# Fitting a minibinder to the chi subunit of DNA polymerase III

This site on DNA polymerase III subunit chi, from Alphaproteobacteria, posed a mixed chemical problem. A binder had to cover a nonpolar patch of tryptophan, phenylalanine and proline while accommodating the charged side chains and polar loop backbone around it. All structures and binding effects described here came from computation, and none was an experimental observation.

Target sequence: MSDVLFYHLQHQPLEKVLPGLLEKCLEREWRVVVQAGDADALKALDTLLWSYRADAFLPHALAGGEDDARQPILLSEAPDNPNAAAVRFLVHRAEPPDLAEYTRAVFLFDGNDPDALAQARGHWKLQKAAGHALTYWQQGDSGGWVKKA

Starting minibinder, 73 residues: MSEEVRREILAEKRRRDANPGGPDEDLLVGLYRIAVRIESRREADEALELILRLFPRHPELVGSLRRYLHAKQ

The predicted pose of the binder on its target:
């Protein structure tokens, strides 16, 4: 059983939300894997995470190198867990593996994209049926997060 | 520190000297790729001393690498 969170993005894109969530994970000393369903998006995230703020440091790499097991954050398209991450992020409509081994799993999806929204609703049902503890956050108009479930 | 780690750090200095106006994140990425392979505290301390000497105008970057290297020990 895992804690499975859904973040319904609406007013800010993934690029504005993800870095802060990763910073919080590293403050907790959690290792992270970020799974994307799109290779071009993954490469863009790699560049972003080095440059999103001048004073930030999010040590990470794209998966597939020799040092995967040493990385605090891995960016991957694959369903494996080569850095023994406690937290798995699912972005850009990535299909999750079995989530039972993770302390936390986080789906971030573009609520303005009907295909992304439909996929997230399907995954909600599947993860609930699998017995995970689910939480749903929707981005409010004033910039905060509103718990919907 | 190993001769390989020392050589790689000096290579990053040469790259920075060839493009001193380049983005600071390029330097951070290059040094992080070396730092991820350092597994002993002794080697970490030696590498950080050299990095600080070679890049004295980047104390925040060295501080970030120091915190990373100490946390992994």
């Amino acid at each position: 059983m895992s804690d499975v969170l859904f973040y319904h993005l609406q007013h800010q894109p993934l690029e504005k939300v993800l870095p802060g969530l990763l910073e919080k994970c590293l403050e907790r000393e959690w290792r992270v894997v970020v799974q994307a369903g799109d290779a071009d998006a993954l490469k863009a995230l790699d560049t972003l995470l080095w440059s999103y703020r001048a004073d930030a440091f999010l040590p990470h790499a794209l998966a597939g190198g020799e040092d995967d097991a040493r990385q605090p954050i891995l960016l991957s398209e694959a369903p494996d867990n080569p850095n023994a991450a406690a937290v798995r992020f699912l972005v850009h409509r990535a299909e999750p593996p079995d989530l039972a081994e993770y302390t936390r799993a986080v789906f971030l999806f573009d609520g303005n994209d009907p295909d992304a929204l439909a996929q997230a609703r399907g995954h909600w049902k599947l993860q609930k049926a699998a017995g995970h503890a689910l939480t749903y956050w929707q981005q409010g108009d004033s910039g905060g997060w509103v718990k919907k479930a | 520190m190993s001769e390989e780690v020392r050589r790689e750090i000096l290579a990053e200095k040469r790259r920075r000297d060839a493009n001193p106006g380049g983005p600071d994140e390029d330097l951070l990425v290059g040094l992080y790729r070396i730092a991820v392979r350092i597994e002993s505290r002794r080697e970490a301390d030696e590498a950080l001393e050299l990095i600080l000497r070679l890049f004295p105008r980047h104390p925040e970057l060295v501080g970030s690498l120091r915190r990373y290297l100490h946390a992994k020990q």

Initially, binder helix 2 laid Glu25, Leu28, Val29 and Tyr32 against target Trp50, while helix 4 brought Ser64 and Tyr68 against target Phe57. Binder Arg37 formed salt bridges with target Glu66 and Asp67, and binder Glu39 paired with target Arg70. Each mutant was made from, and compared with, the parent sequence, meaning the best design up to that point.

## Tyrosine 32 to asparagine

Changing tyrosine 32 to asparagine greatly improved predicted binding. The tyrosine had rested on target Trp50, Phe57 and Pro59 and hydrogen-bonded to Gln71. Asparagine gave up Phe57, kept the other contacts and added a hydrogen bond to the backbone of target His60. Its compact amide, both donor and acceptor, probably suited this loop better than a bulky ring.

Elsewhere, binder Glu4 replaced Glu39 as the partner of target Arg70, and binder Glu25 settled against target Thr47, near the similarly charged Asp46. This mutant became the parent sequence.

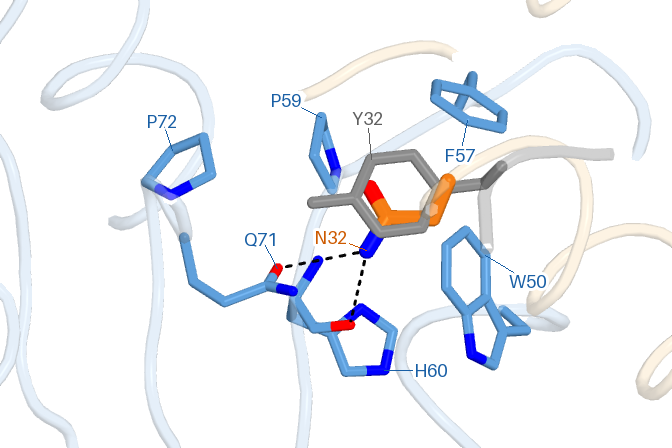
Tyrosine 32 to asparagine, with the old side chain in gray, the new one in orange, and target residues including Trp50, His60 and Gln71 in blue. The close-ups each come from a single predicted structure, whose polar contacts are dashed; the text goes by what most predictions agree on, which may be fewer bonds.

## Arginine 67 to tyrosine

Predicted affinity was lower with arginine 67 changed to tyrosine. From helix 4, the arginine had hydrogen-bonded to the backbone of target Asp55, whereas tyrosine found no lasting contact. A flexible donor apparently reached this loop more easily, and Arg67 stayed.

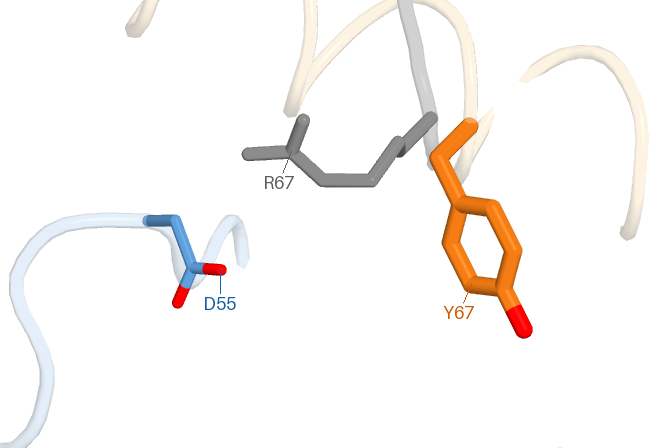
Arginine 67 to tyrosine, shown with target Asp55.

## Glutamate 4 to tyrosine

The substitution of glutamate 4 to tyrosine was predicted to be very harmful. It removed the salt bridge from helix 1 to target Arg70, and the neutral ring made no stable contact in return. Binder Arg37 also left Arg70, and binder Arg67 lost its backbone hydrogen bond. New packing elsewhere did not compensate, suggesting that the charge pair helped position the binder. Glu4 was retained.

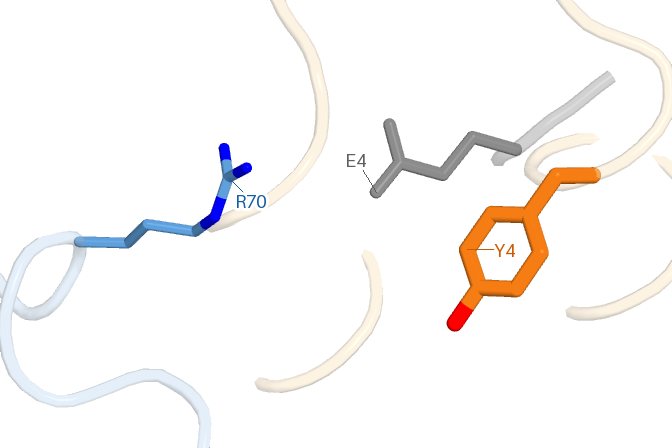
Glutamate 4 to tyrosine, shown with target Arg70.

## Valine 29 to lysine and alanine 71 to lysine

Together, valine 29 to lysine and alanine 71 to lysine raised predicted affinity. Lys29 preserved the valine's contact with target Trp50 and added a salt bridge to target Asp46, as a hydrocarbon chain with a charged tip can. In helix 4, where alanine had made no persistent contact, Lys71 just grazed target Glu27. The contacts pointed toward Lys29, but neither substitution was tested alone. Both entered the parent sequence.

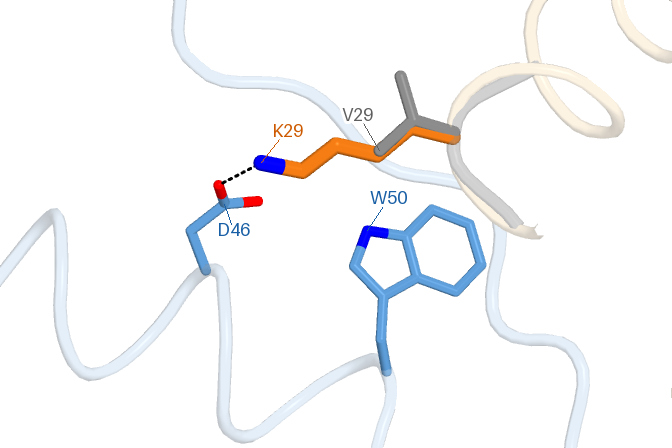
Valine 29 to lysine, shown with target Asp46 and Trp50.

## Asparagine 32 to tyrosine and serine 64 to valine

The mutant combining asparagine 32 to tyrosine with serine 64 to valine was far less likely to bind, by the model. Both new side chains lay against target Phe57, but the hydrogen bonds from Asn32 and Ser64 to the target backbone, at His60 and Asp55 respectively, disappeared. So did the salt bridge from binder Glu4. Exchanging backbone bonds for packing seemed a poor trade, although the cost could not be divided between the substitutions. Neither was kept.

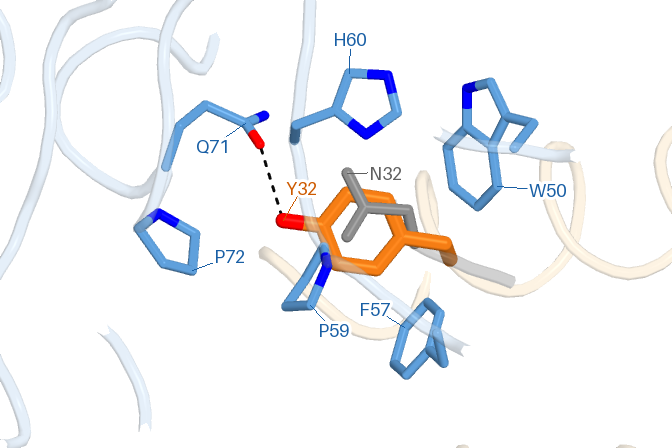
Asparagine 32 to tyrosine, shown with target Trp50, Phe57, His60 and Gln71.

## Arginine 33 to isoleucine

Predicted binding was sharply reduced by changing arginine 33 to isoleucine. Either side chain only brushed target Asp67 from helix 2, and binder Val36 gained packing against target Asp67 and Gln71. The contacts did not explain the loss, and the parent sequence stood.

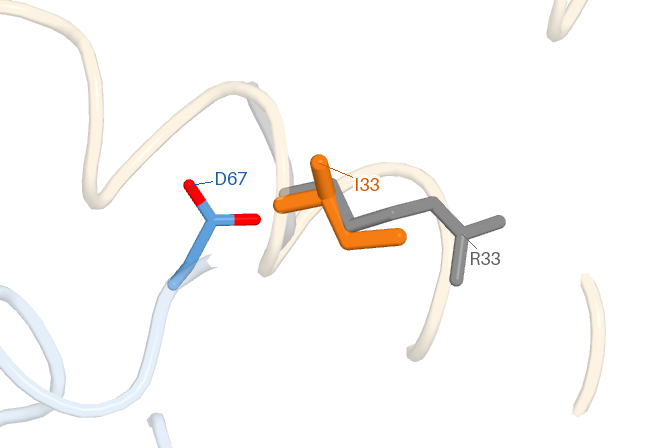
Arginine 33 to isoleucine, shown with target Asp67.

## Glutamate 25 to aspartate

Shortening glutamate 25 to aspartate lowered predicted affinity. Glutamate had hydrogen-bonded to target Thr47 and leaned on both Thr47 and Trp50, which aspartate scarcely reached. The extra methylene seemed to be worth more than any relief from repulsion by target Asp46, and Glu25 remained.

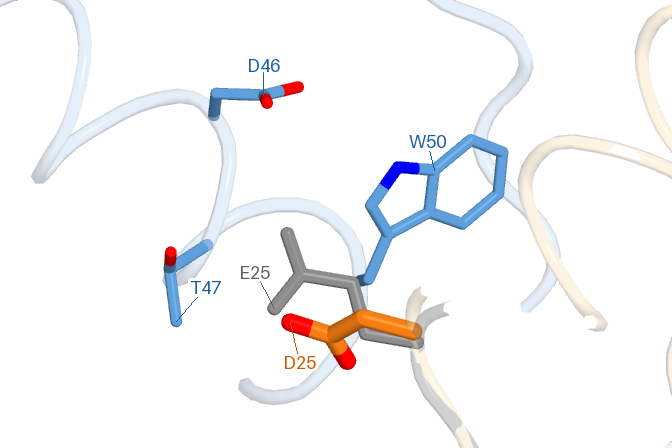
Glutamate 25 to aspartate, shown with target Asp46, Thr47 and Trp50.

## Lysine 29 to alanine and tyrosine 68 to tryptophan

Pairing lysine 29 to alanine with tyrosine 68 to tryptophan was predicted to be harmful. Alanine lost the salt bridge to target Asp46 and most of the contact with Trp50, while binder Glu25 lost its hydrogen bond. Tryptophan still covered target Phe57 and Pro59 and extended to Leu26. Losses on helix 2 may have outweighed that wider coverage, but tryptophan's own effect remained unknown. The pair was dropped.

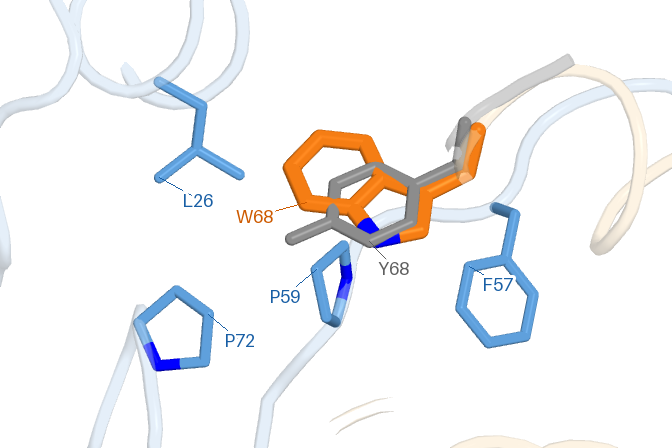
Tyrosine 68 to tryptophan, shown with target Leu26, Phe57 and Pro59.

## Valine 36 to tyrosine

With valine 36 changed to tyrosine, predicted binding was reduced. This helix 2 valine had rested on target Arg70. Tyrosine also reached target Gln71 and Asp67, hydrogen-bonding to the latter, but binder Arg37 no longer lay against Arg70. The ring may have gained its contacts by crowding a useful neighbor. Val36 was kept.

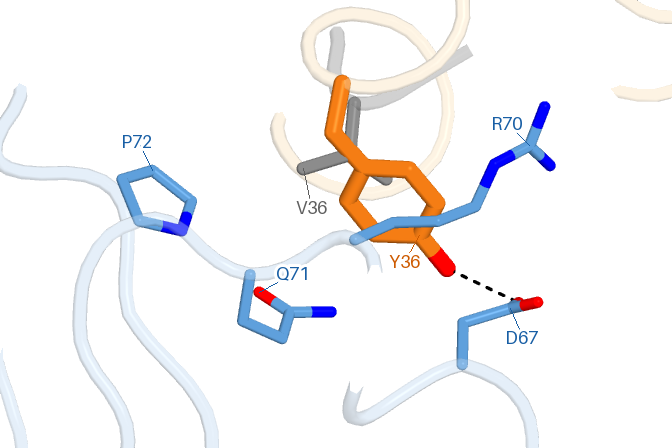
Valine 36 to tyrosine, shown with target Asp67, Arg70 and Gln71.

## Leucine 65 to serine

Changing leucine 65 to serine made the design less likely to bind, by the model. Both residues contacted target Phe57 from helix 4, but a small hydroxyl-bearing side chain probably covered the ring less well. Binder Arg67 also lost its hydrogen bond to the target Asp55 backbone. The leucine stayed.

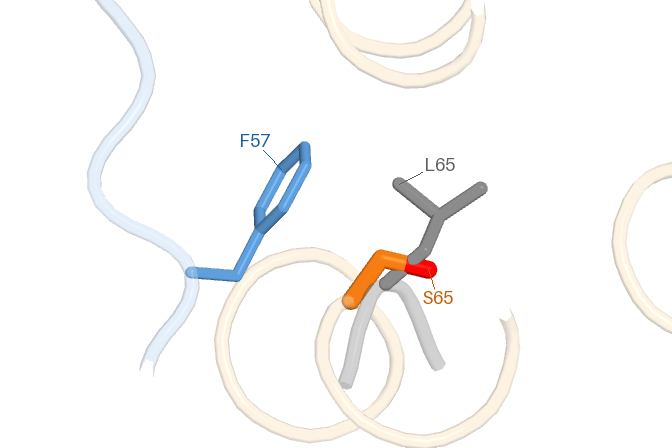
Leucine 65 to serine, shown with target Phe57.

## Valine 36 to proline

Predicted affinity was much lower for valine 36 to proline. Proline still met target Arg70, but binder Glu4 lost its salt bridge, and binder Leu31 and Ala35 came away from target Phe57. Lacking the backbone NH that helices rely on, proline plausibly distorted helix 2. It was not carried forward.

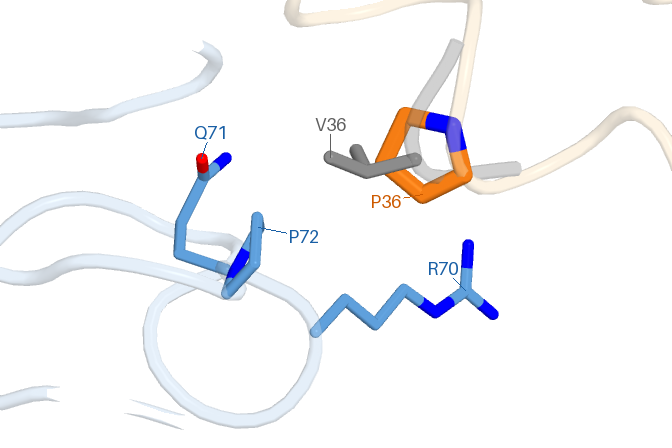
Valine 36 to proline, shown with target Arg70, Gln71 and Pro72.

## Arginine 33 to leucine

The substitution of arginine 33 to leucine strongly reduced predicted binding. Leucine made only glancing contact with target Asp67, as arginine had, and with Gln71. Binder Glu4 lost its salt bridge and binder Leu31 left target Phe57, although other packing appeared. Since isoleucine also fared badly, Arg33 may have contributed indirectly, through its charge or by stabilizing the binder. It remained in place.

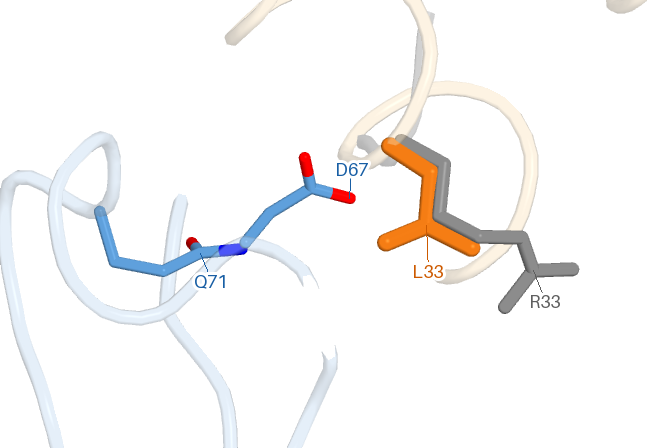
Arginine 33 to leucine, shown with target Asp67 and Gln71.

## Serine 64 to tyrosine and leucine 65 to tyrosine

Serine 64 to tyrosine together with leucine 65 to tyrosine was predicted to be highly harmful. Both rings contacted target Phe57, and Tyr64 lay against target Asp55 without the serine's backbone hydrogen bond. Farther away, binder Glu4 ceded target Arg70 to binder Glu39, and binder Glu25 lost its hydrogen bond. The added bulk may have shifted the whole binder, though neither ring could be blamed alone. The parent sequence was unchanged.

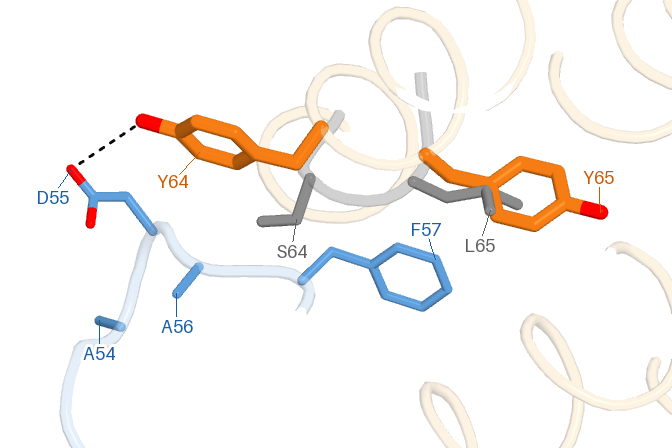
Serine 64 to tyrosine and leucine 65 to tyrosine, shown with target Ala54 through Phe57.

## Tyrosine 68 to methionine

Predicted affinity fell steeply on changing tyrosine 68 to methionine. The tyrosine had spanned target Phe57 and Pro59, while methionine held only Pro59. Binder Leu31 also left Phe57, and the polar bonds from binder Glu4 and Glu25 were lost. A broad, rigid ring probably seated this patch better than a flexible chain, and Tyr68 was retained.

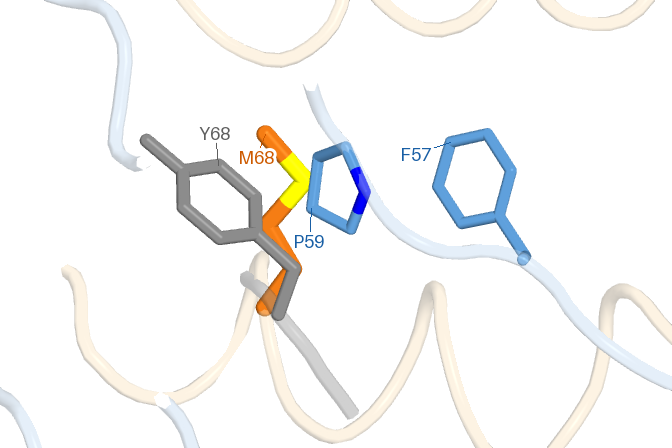
Tyrosine 68 to methionine, shown with target Phe57 and Pro59 and with the old binder superimposed on the new pose.

## Lysine 29 to glutamine and tyrosine 68 to arginine

By the model, combining lysine 29 to glutamine with tyrosine 68 to arginine made binding far less likely. The binder could not be placed reliably, so its new contacts were unknown. Removing both the charge that paired with target Asp46 and the ring that covered target Phe57 and Pro59 was a plausible cause. Both substitutions were discarded.

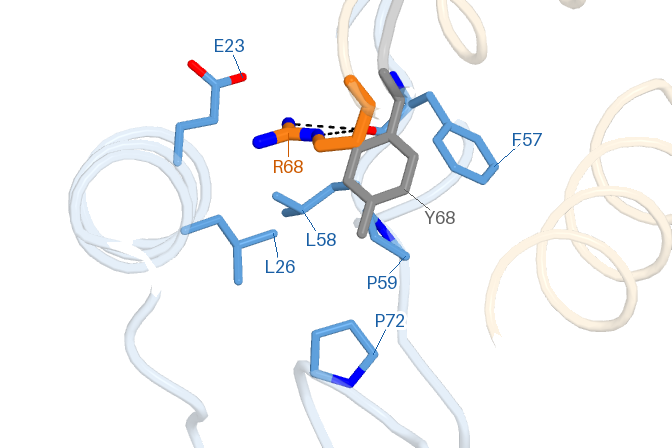
Tyrosine 68 to arginine, shown with target residues including Phe57 and Pro59.

## Serine 64 to arginine

Changing serine 64 to arginine gave higher predicted affinity. Serine had hydrogen-bonded to the backbone of target Asp55. Arginine instead bonded to the backbone of target Trp50, Ala54 and Ala56 and lay along the loop from Ala54 to Phe57. Its long chain and donor-rich guanidinium apparently supplied packing and backbone bonding together, whereas valine and tyrosine had offered only packing in their double mutants. Arg64 joined the parent sequence.

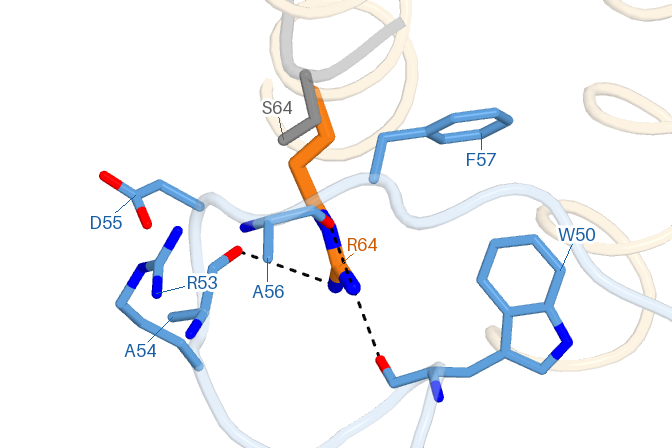
Serine 64 to arginine, shown with target Trp50 and Arg53 through Phe57.

## Glutamate 4 to glutamine and asparagine 32 to isoleucine

Predicted binding was greatly reduced when glutamate 4 to glutamine accompanied asparagine 32 to isoleucine. No trustworthy arrangement of the complex emerged. Glutamine lacked the charge for a salt bridge with target Arg70, and isoleucine's side chain could not hydrogen-bond to target His60 or Gln71. Either loss or both could have been responsible, and neither substitution was adopted.

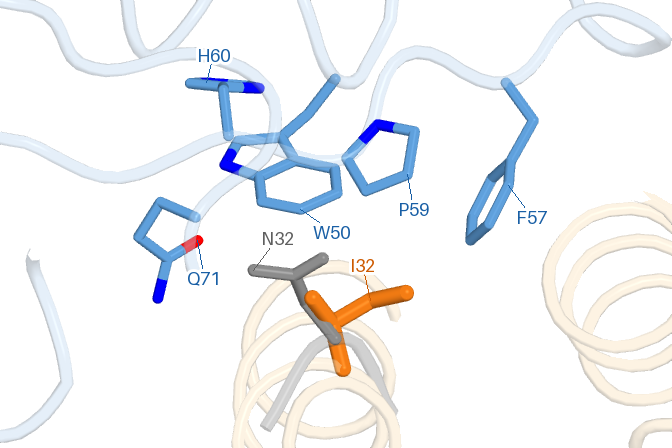
Asparagine 32 to isoleucine, shown with target residues including Trp50, His60 and Gln71.

## The resulting design

The best design overall carried tyrosine 32 to asparagine, valine 29 to lysine, alanine 71 to lysine and serine 64 to arginine. Its predicted affinity was far higher than that of the start, and its interface was modelled with confidence.

Final sequence: MSEEVRREILAEKRRRDANPGGPDEDLLKGLNRIAVRIESRREADEALELILRLFPRHPELVGRLRRYLHKKQ

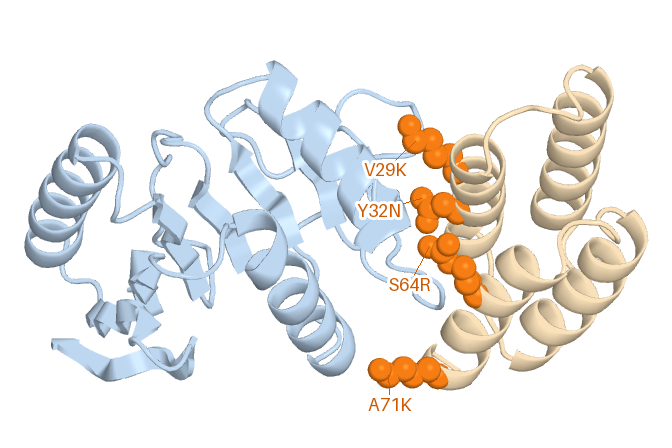
The final complex, with the target in pale blue, the binder in pale orange and side chains that differ from the start as orange spheres.

## What this target wanted from a binder

The predictions favored nonpolar cover for target Trp50, Phe57 and Pro59, provided by binder Leu28, Leu31, Ala35, Leu65 and an aromatic ring at position 68. Beside that patch, they favored side chains that both packed and hydrogen-bonded to the target backbone: a compact asparagine at binder position 32 and a long arginine at 64.

Around the edge, the preferred design matched charges, pairing binder Glu4, Lys29, Arg37 and Lys71 with target Arg70, Asp46, Asp67 and Glu27, respectively. The predictions also preferred the reach of glutamate at binder position 25, valine at 36, and arginine at 33 and 67.

They disfavored tyrosine at binder positions 4, 32, 36 and 67, branched hydrophobic residues at 33, proline at 36, serine at 65 and methionine at 68. Extra packing generally failed to improve predicted binding when it came at the expense of a backbone hydrogen bond or a salt bridge.